Editing a minibinder against a response regulatory domain

The target is a response regulatory domain-containing protein from unclassified candidate division Zixibacteria: MKNILIVDDEEDIRSLYQCELEGEGYKTHSVASGEEALQFIGADTSVDLVILDIKMGLLDGLQVLERLRGMKSDLPVILNSAYSTYKNNFTSWLADAYLVKSPNLDELKTQVKELLAP

The starting binder has 80 residues: SEVRELRRRMRQYIMMILQALKNPEGREGYKALMKSLMELFNEFERSGGAEIKALAAKLKAKLKKKEKELDAAIEAEKAQ

Backbone model:
């Protein structure tokens, strides 16, 4: 069973994504901040993929992504943002996929499946 | 897959470029790293299947644009 970490400061997004991805057969955990995400991954947890929001409080998702690459260089990361403009930031190129937030989660589910494929 | 391999190798260069840009003594080195990353994209553009060629071409265009932006930002910083 694959473990997905959802990092987003909006509770409604975390609840929706957990429900939808658990319905697809994944185990999920969610955190509200970049610092919580780094603590969770650093606590020697089994995380197979991260869904990472860019705009969060004090530590934004691009900063989290760069740190994650220093900790677990091959951990799949999907950036998930309300805005397409961050695609031009060099740090965003460290992610395995960049998705613009949508009420339709089909693309997210497809990317998760593809990135977790052996 | 060719896409996974390109992304893996690209990430190595991106990390080195980001580190070089954070260190004033390393900023002169970022141009050589950008050139190496461009050569990586050229390699995949020449030898890959249709999907990887399209991706490599797109990444090359974005890298050229980004290099101009970085050059301009560094020059603006020196003028201050």
């Amino acid at each position: 069973m694959k473990n997905i970490l959802i990092v987003d400061d909006e509770e409604d997004i975390r609840s929706l994504y957990q429900c939808e991805l658990e319905g697809e057969g994944y185990k999920t955990h969610s955190v509200a901040s970049g610092e919580e995400a780094l603590q969770f991954i650093g606590a020697d947890t089994s995380v197979d993929l991260v869904i990472l929001d860019i705009k969060m409080g004090l530590l934004d998702g691009l900063q989290v992504l760069e740190r994650l690459r220093g900790m677990k260089s091959d951990l799949p990361v999907i950036l998930n943002s309300a805005y397409s403009t961050y695609k031009n930031n060099f740090t965003s190129w460290l992610a395995d996929a960049y998705l613009v937030k949508s009420p339709n989660l089909d693309e997210l589910k497809t990317q998760v499946k593809e990135l977790l494929a052996p | 897959s060719e896409v996974r391999e390109l992304r893996r190798r690209m990430r190595q260069y991106i990390m080195m470029i980001l580190q070089a840009l954070k260190n004033p003594e390393g900023r002169e080195g970022y141009k050589a790293l950008m050139k190496s990353l461009m050569e990586l994209f050229n390699e995949f553009e020449r030898s890959g299947g249709a999907e990887i060629k399209a991706l490599a071409a797109k990444l090359k265009a974005k890298l050229k644009k980004k290099e101009k932006e970085l050059d301009a930002a560094i020059e603006a910083e020196k003028a201050q």

The site includes the target's helical Phe90, Trp93 and Leu94, bordered by its polar Glu66, Arg69 and Asn88 and its loop residues Asp74 and Asp96. All structures and outcomes here are computed at the binding interface rather than measured. Each step edits the current lead, at first the starting binder, and edited residues are always the binder's.

Problem 1. Arg7 grazes the target's Ala95 and Asp96, and Leu70 grazes its Phe90. Will phenylalanine in place of both let the binder engage more strongly?

Solution. No, less strongly, as predicted. Phe70 rests against target Phe90, but Phe7 finds no steady partner, and binder Arg11 loses its salt bridge to target Asp74. The added packing may not repay that loss.

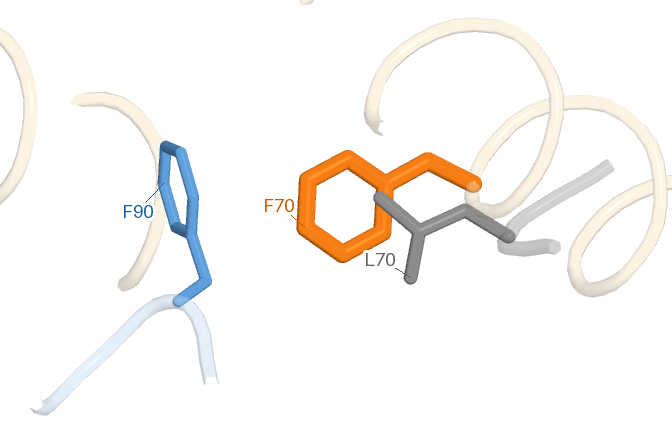
Phenylalanine in place of Leu70 beside target Phe90, with the old side chain gray, the new one orange and target residues blue. Dashes in these pictures mark polar contacts in a single prediction; the description keeps to bonds found in a majority of the models.

Problem 2. Arg4 hydrogen-bonds to the backbone of target Ala117. With phenylalanine in place of Arg4 and tyrosine in place of Arg7, does the binder gain or lose affinity?

Solution. It loses much of its predicted affinity, and the complex cannot be modelled reliably. Aromatic rings may be poor substitutes for flexible, positive side chains near target Asp96.

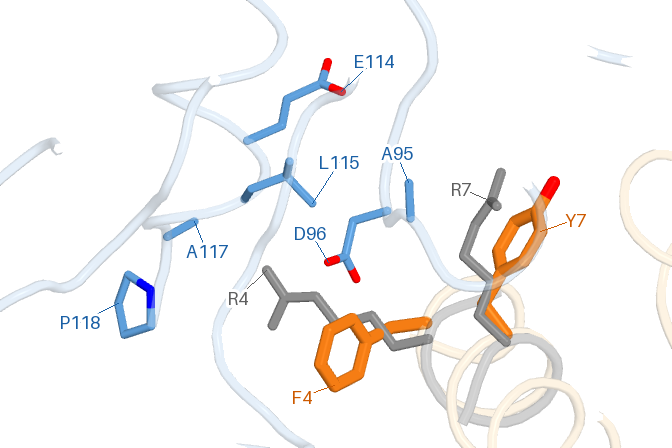
Phenylalanine in place of Arg4 and tyrosine in place of Arg7, with target Asp96 and Ala117.

Problem 3. Arg11, on the first helix, forms salt bridges with target Asp74 and Asp96 and lies against target Arg69 and Leu94. Should threonine in place of Arg11, with glutamate in place of Arg4, be avoided?

Solution. Yes, predicted binding drops sharply, leaving no trustworthy placement. Threonine is probably too short to reach the aspartates, and glutamate cannot donate Arg4's hydrogen bond.

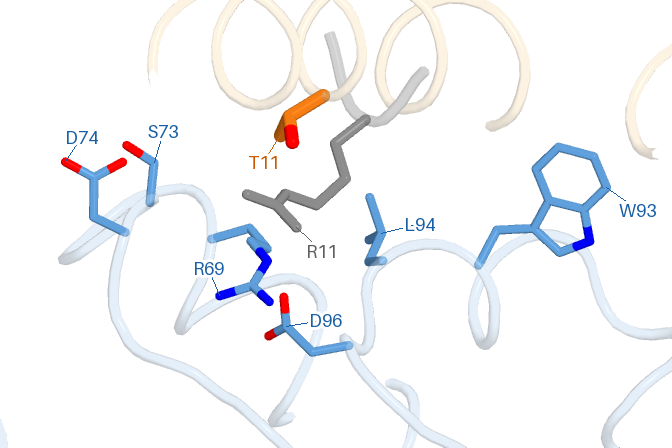
Threonine in place of Arg11, with target Arg69, Asp74 and Asp96.

Problem 4. Ile14 nestles against target Phe90, Trp93 and Leu94, while Glu28 has no steady partner. With valine in place of Ile14 and aspartate in place of Glu28, is binding tightened or loosened?

Solution. Seemingly neither, in the model. Val14 keeps all three partners, so a smaller branched side chain appears sufficient. Binder Leu18 takes up contact with target Phe90 as binder Met34 lets go. The lead is unchanged.

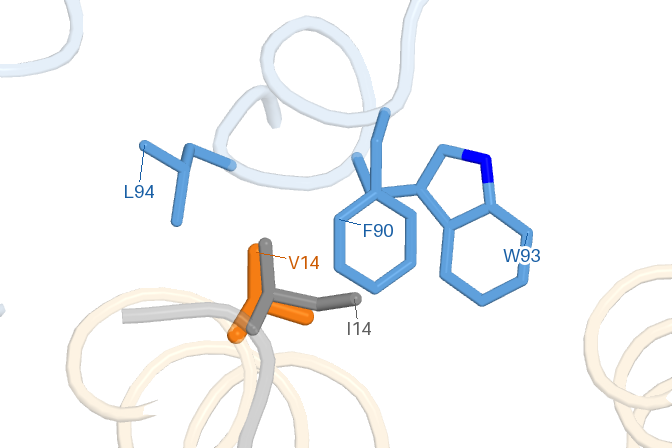
Valine in place of Ile14, with target Phe90, Trp93 and Leu94.

Problem 5. Met15 lies against target Glu66, Arg69 and Leu94. Does arginine in place of Met15, with glutamine in place of the salt-bridging Arg11, tend to improve or spoil binding?

Solution. It seems to do neither in the prediction, and the lead stays. Gln11 hydrogen-bonds to target Arg69 and Asp96 and the backbone of Leu94 and Ala95. These bonds, and relief from the like charge of target Arg69, may offset the lost salt bridges. Arg15 still touches target Arg69 and Leu94.

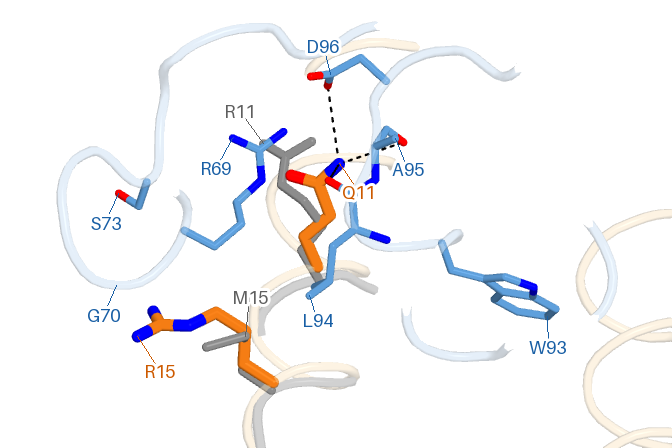
Glutamine in place of Arg11 and arginine in place of Met15, with target Arg69, Leu94 and Asp96.

Problem 6. Arg7 and Leu70 still only skim the target. Will methionine in place of Arg7 and tryptophan in place of Leu70 let the binder engage more strongly?

Solution. No, far less strongly by prediction, with no dependable bound arrangement. Arg7's charge may matter despite its light contact, or tryptophan may be too bulky.

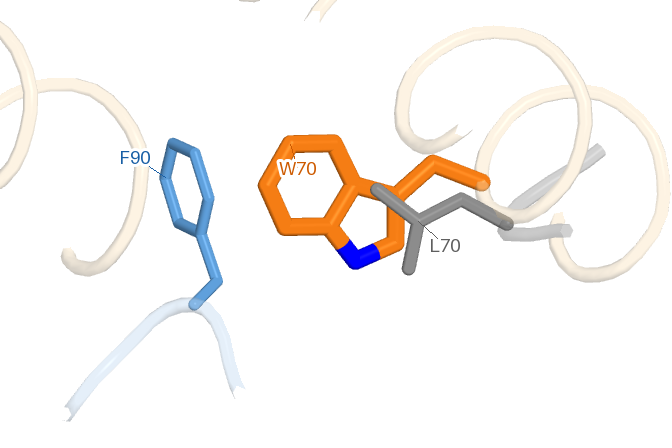
Tryptophan in place of Leu70, beside target Phe90.

Problem 7. Lys66, on the third helix, lies against target Phe90, as does Ile14. With glutamine in place of Lys66 and valine in place of Ile14, does the binder gain or lose affinity?

Solution. It gains predicted affinity and becomes the current lead. Both residues keep their partners, and binder Leu18 now meets target Phe90, Thr91 and Leu94. Valine's neutral showing in step 4 hints at a role for glutamine, though neither edit is tested alone.

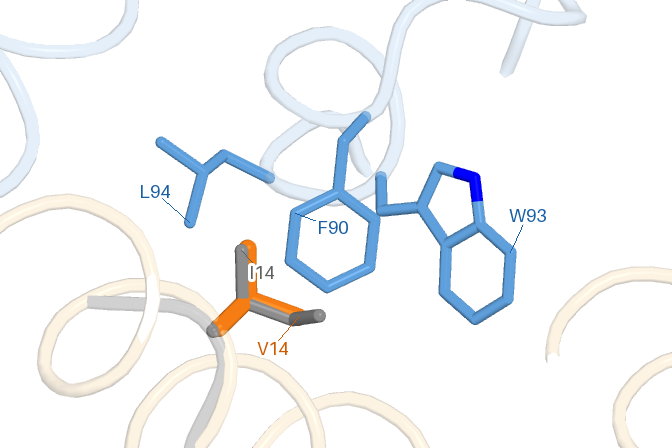
Valine in place of Ile14, among target Phe90, Trp93 and Leu94.

Problem 8. Gln66 rests on target Phe90, and Glu43 has no lasting contact. Should alanine in place of Gln66, with aspartate in place of Glu43, be avoided?

Solution. Yes, modelled binding drops. Ala66 only brushes target Phe90, suggesting that a methyl group is too small to cover the ring. Asp43 has no steady partner.

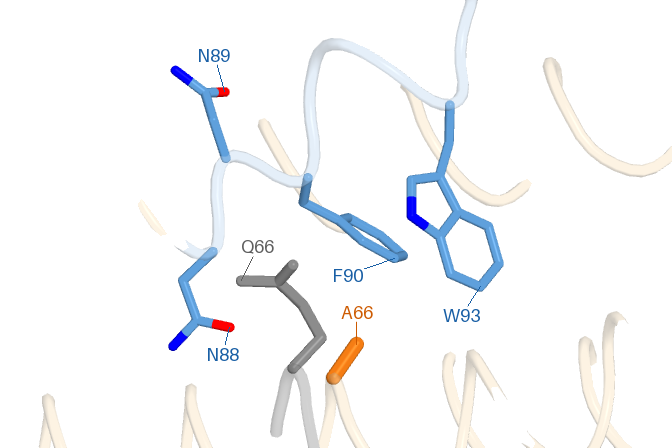
Alanine in place of Gln66, with target Asn88 and Phe90.

Problem 9. On the second helix, Leu37 skims target Phe90 and Phe41 presses on target Trp93. With valine in place of Leu37 and leucine in place of Phe41, is binding tightened or loosened?

Solution. Greatly loosened, by the look of the model. Neither smaller residue holds a contact, although binder Leu59 now meets target Trp93. Shrinking both probably leaves gaps beside the target's rings.

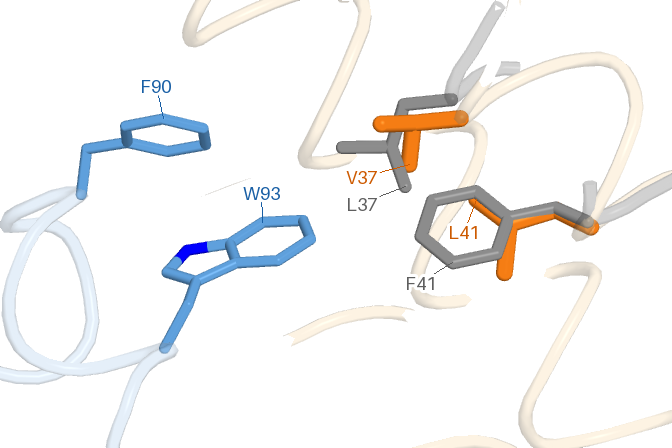
Leucine in place of Phe41 and valine in place of Leu37, with target Phe90 and Trp93.

Problem 10. Neither Glu69 nor Leu70 steadily touches the target in the current lead. Does arginine in place of Glu69, with isoleucine in place of Leu70, tend to improve or spoil binding?

Solution. It tends to improve predicted binding, and both edits carry forward. Binder Arg69 lies against target Asn88 and hydrogen-bonds to its backbone, as Gln66 now does too. Ile70 has no steady partner, so arginine's reach and hydrogen-bond donors are a plausible explanation.

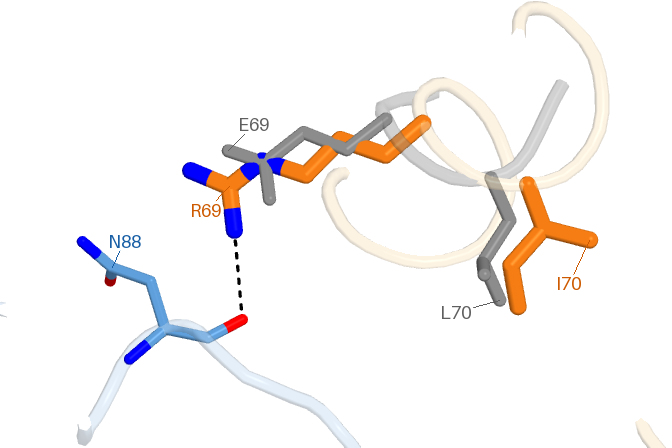
Arginine in place of Glu69 and isoleucine in place of Leu70, with target Asn88.

Problem 11. Arg4 now bonds to the backbone of target Glu114 and Ala117, and Met15 touches target Arg69 and Leu94. Will valine in place of Arg4 and glutamate in place of Met15 let the binder engage more strongly?

Solution. No, much less strongly, as computed. Val4 makes no steady contact, and Glu15 keeps only target Arg69. Losing both the backbone bonds and the nonpolar cover of target Leu94 probably explains the drop.

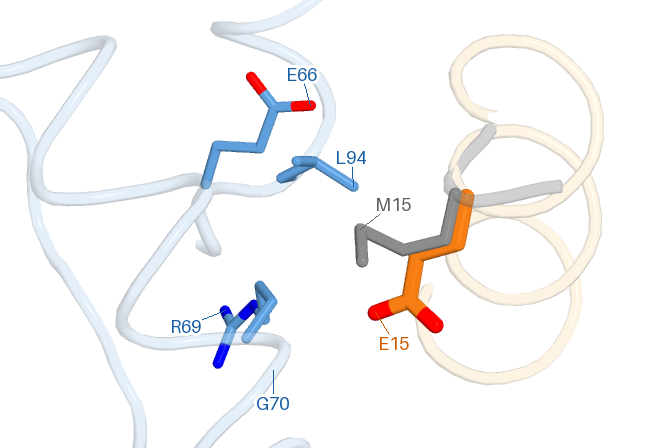
Glutamate in place of Met15, with target Glu66, Arg69 and Leu94.

Problem 12. Gln66 touches target Phe90 and bonds to the backbone of target Asn88, while Gly26 has no steady partner. With aspartate in place of Gln66 and threonine in place of Gly26, does the binder gain or lose affinity?

Solution. It gains predicted affinity and becomes the current lead. Asp66 stays on target Phe90 and hydrogen-bonds to target Trp93, whose ring NH suits a carboxylate. Binder Arg11 and Lys62 gain bonds to the backbone of target Ser73 and Lys87, respectively, and Ile70 reaches target Phe90, although the backbone bonds to target Asn88 go. Thr26 has no steady contact but could contribute indirectly.

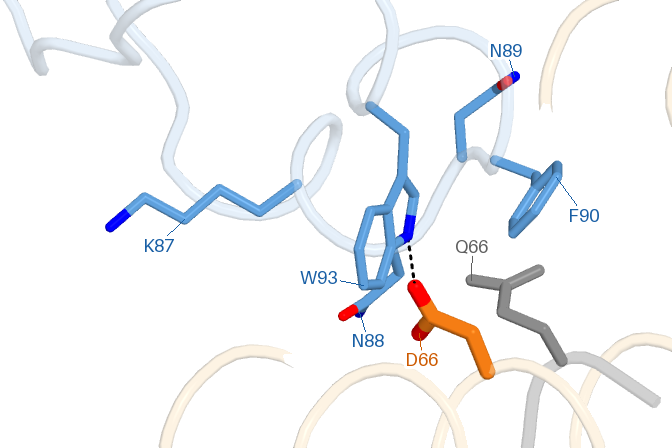
Aspartate in place of Gln66, with target Asn88, Phe90 and Trp93.

Problem 13. Met10 leans on target Trp93, and Val14 on target Phe90, Trp93 and Leu94. Should tyrosine in place of Met10, with leucine in place of Val14, be avoided?

Solution. Yes, predicted binding drops steeply. The binder shifts, Tyr10 finds no partner, Leu14 misses target Phe90, and binder Arg11 loses target Asp74. The larger side chains probably fit this snug spot poorly.

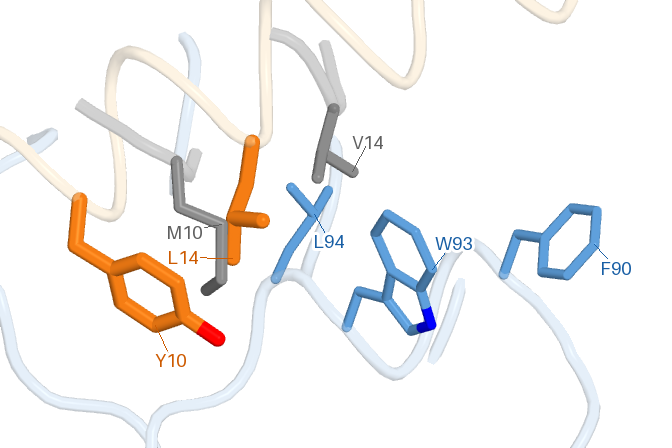
Leucine in place of Val14 and tyrosine in place of Met10, with target Phe90, Trp93 and Leu94.

Problem 14. Leu18 covers target Phe90, Thr91 and Leu94, and Asp66 bonds to target Trp93. With isoleucine in place of Leu18 and asparagine in place of Asp66, is binding tightened or loosened?

Solution. Much loosened, judging by the prediction. Ile18 misses target Phe90, perhaps because it branches closer to the backbone. Asn66, a weaker acceptor than aspartate, makes no bond to target Trp93.

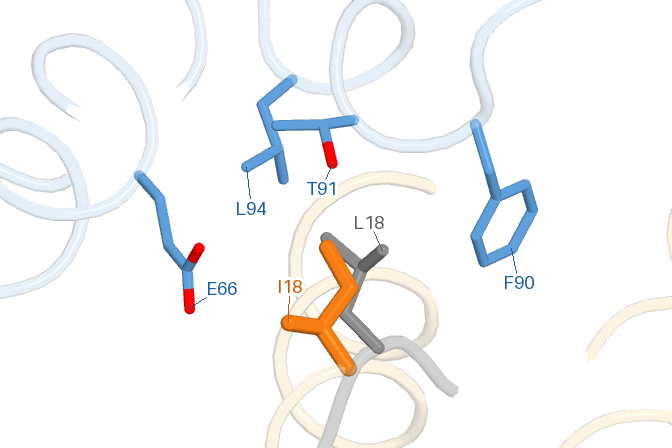
Isoleucine in place of Leu18, with target Phe90, Thr91 and Leu94.

Problem 15. Met34 grazes target Phe90, which Asp66 also touches. Does arginine in place of Met34, with tyrosine in place of Asp66, tend to improve or spoil binding?

Solution. It tends to spoil modelled binding badly. Arg34 has no steady partner, and Tyr66 touches target Phe90 without bonding to Trp93. Binder Leu63 also loses target Phe90, possibly through crowding.

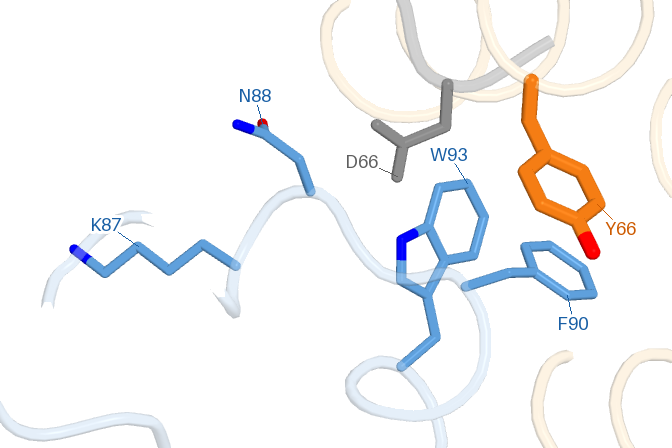
Tyrosine in place of Asp66, with target Phe90 and Trp93.

Problem 16. Lys62 bonds to the backbone of target Lys87 and lies on target Trp93, Asp66's hydrogen-bond partner. Will arginine in place of Lys62 and asparagine in place of Asp66 let the binder engage more strongly?

Solution. No, far less strongly in the model. Arg62 still touches target Trp93 and Asn66 target Phe90, but both hydrogen bonds disappear, as does binder Arg11's bridge to target Asp74. With steps 14 and 15, this suggests that Asp66 helps organize the surrounding polar contacts.

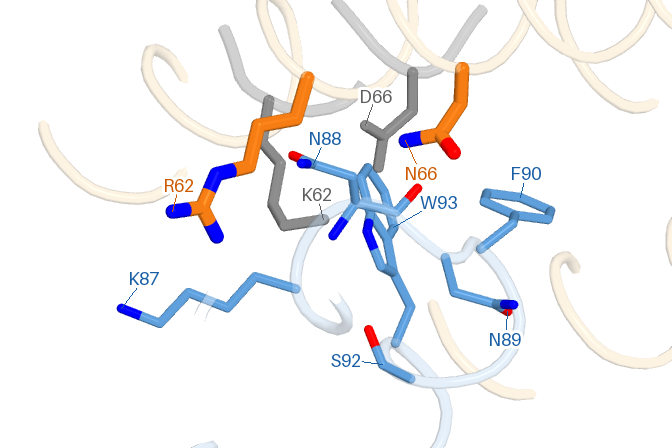
Asparagine in place of Asp66 and arginine in place of Lys62, with target Lys87, Phe90 and Trp93.

The best design, from step 12, carries Val14, Thr26, Asp66, Arg69 and Ile70 and is confidently modelled, with far better predicted binding than the start: SEVRELRRRMRQYVMMILQALKNPETREGYKALMKSLMELFNEFERSGGAEIKALAAKLKAKLKKDEKRIDAAIEAEKAQ

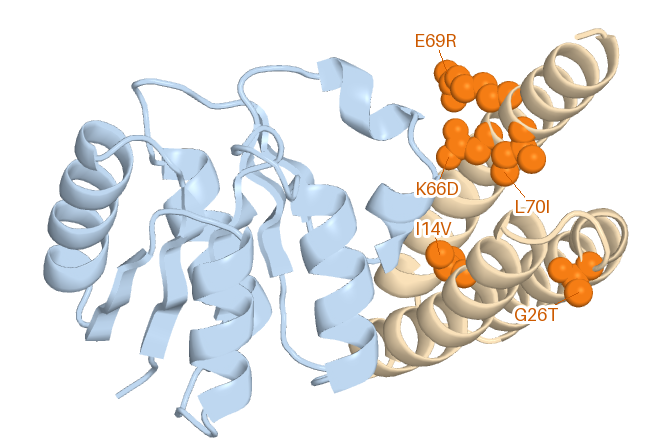
The final complex, with the target pale blue, the binder pale orange and side chains that differ from the start as orange spheres.

The predictions favor close nonpolar packing around the target's Phe90, Trp93 and Leu94, supplied by binder Met10, Val14, Met15, Ile17, Leu18, Phe41, Leu59, Leu63 and Ile70. Position 14 accepts valine or isoleucine.

Around that patch, they favor long hydrogen-bond donors on the binder: Arg4 for the backbone of target Ala117, Arg11 (or perhaps glutamine) for target Asp96 and its surroundings, Lys62 for the backbone of target Lys87, and Arg69 for target Asn88. Binder position 66 does best with aspartate, which accepts a bond from target Trp93.

They disfavor replacing binder Arg4 or Arg7, shrinking residues 37 and 41, enlarging 10 and 14 together, and putting large rings at 66 or 70. Because every edit comes paired with another, these preferences remain inferences.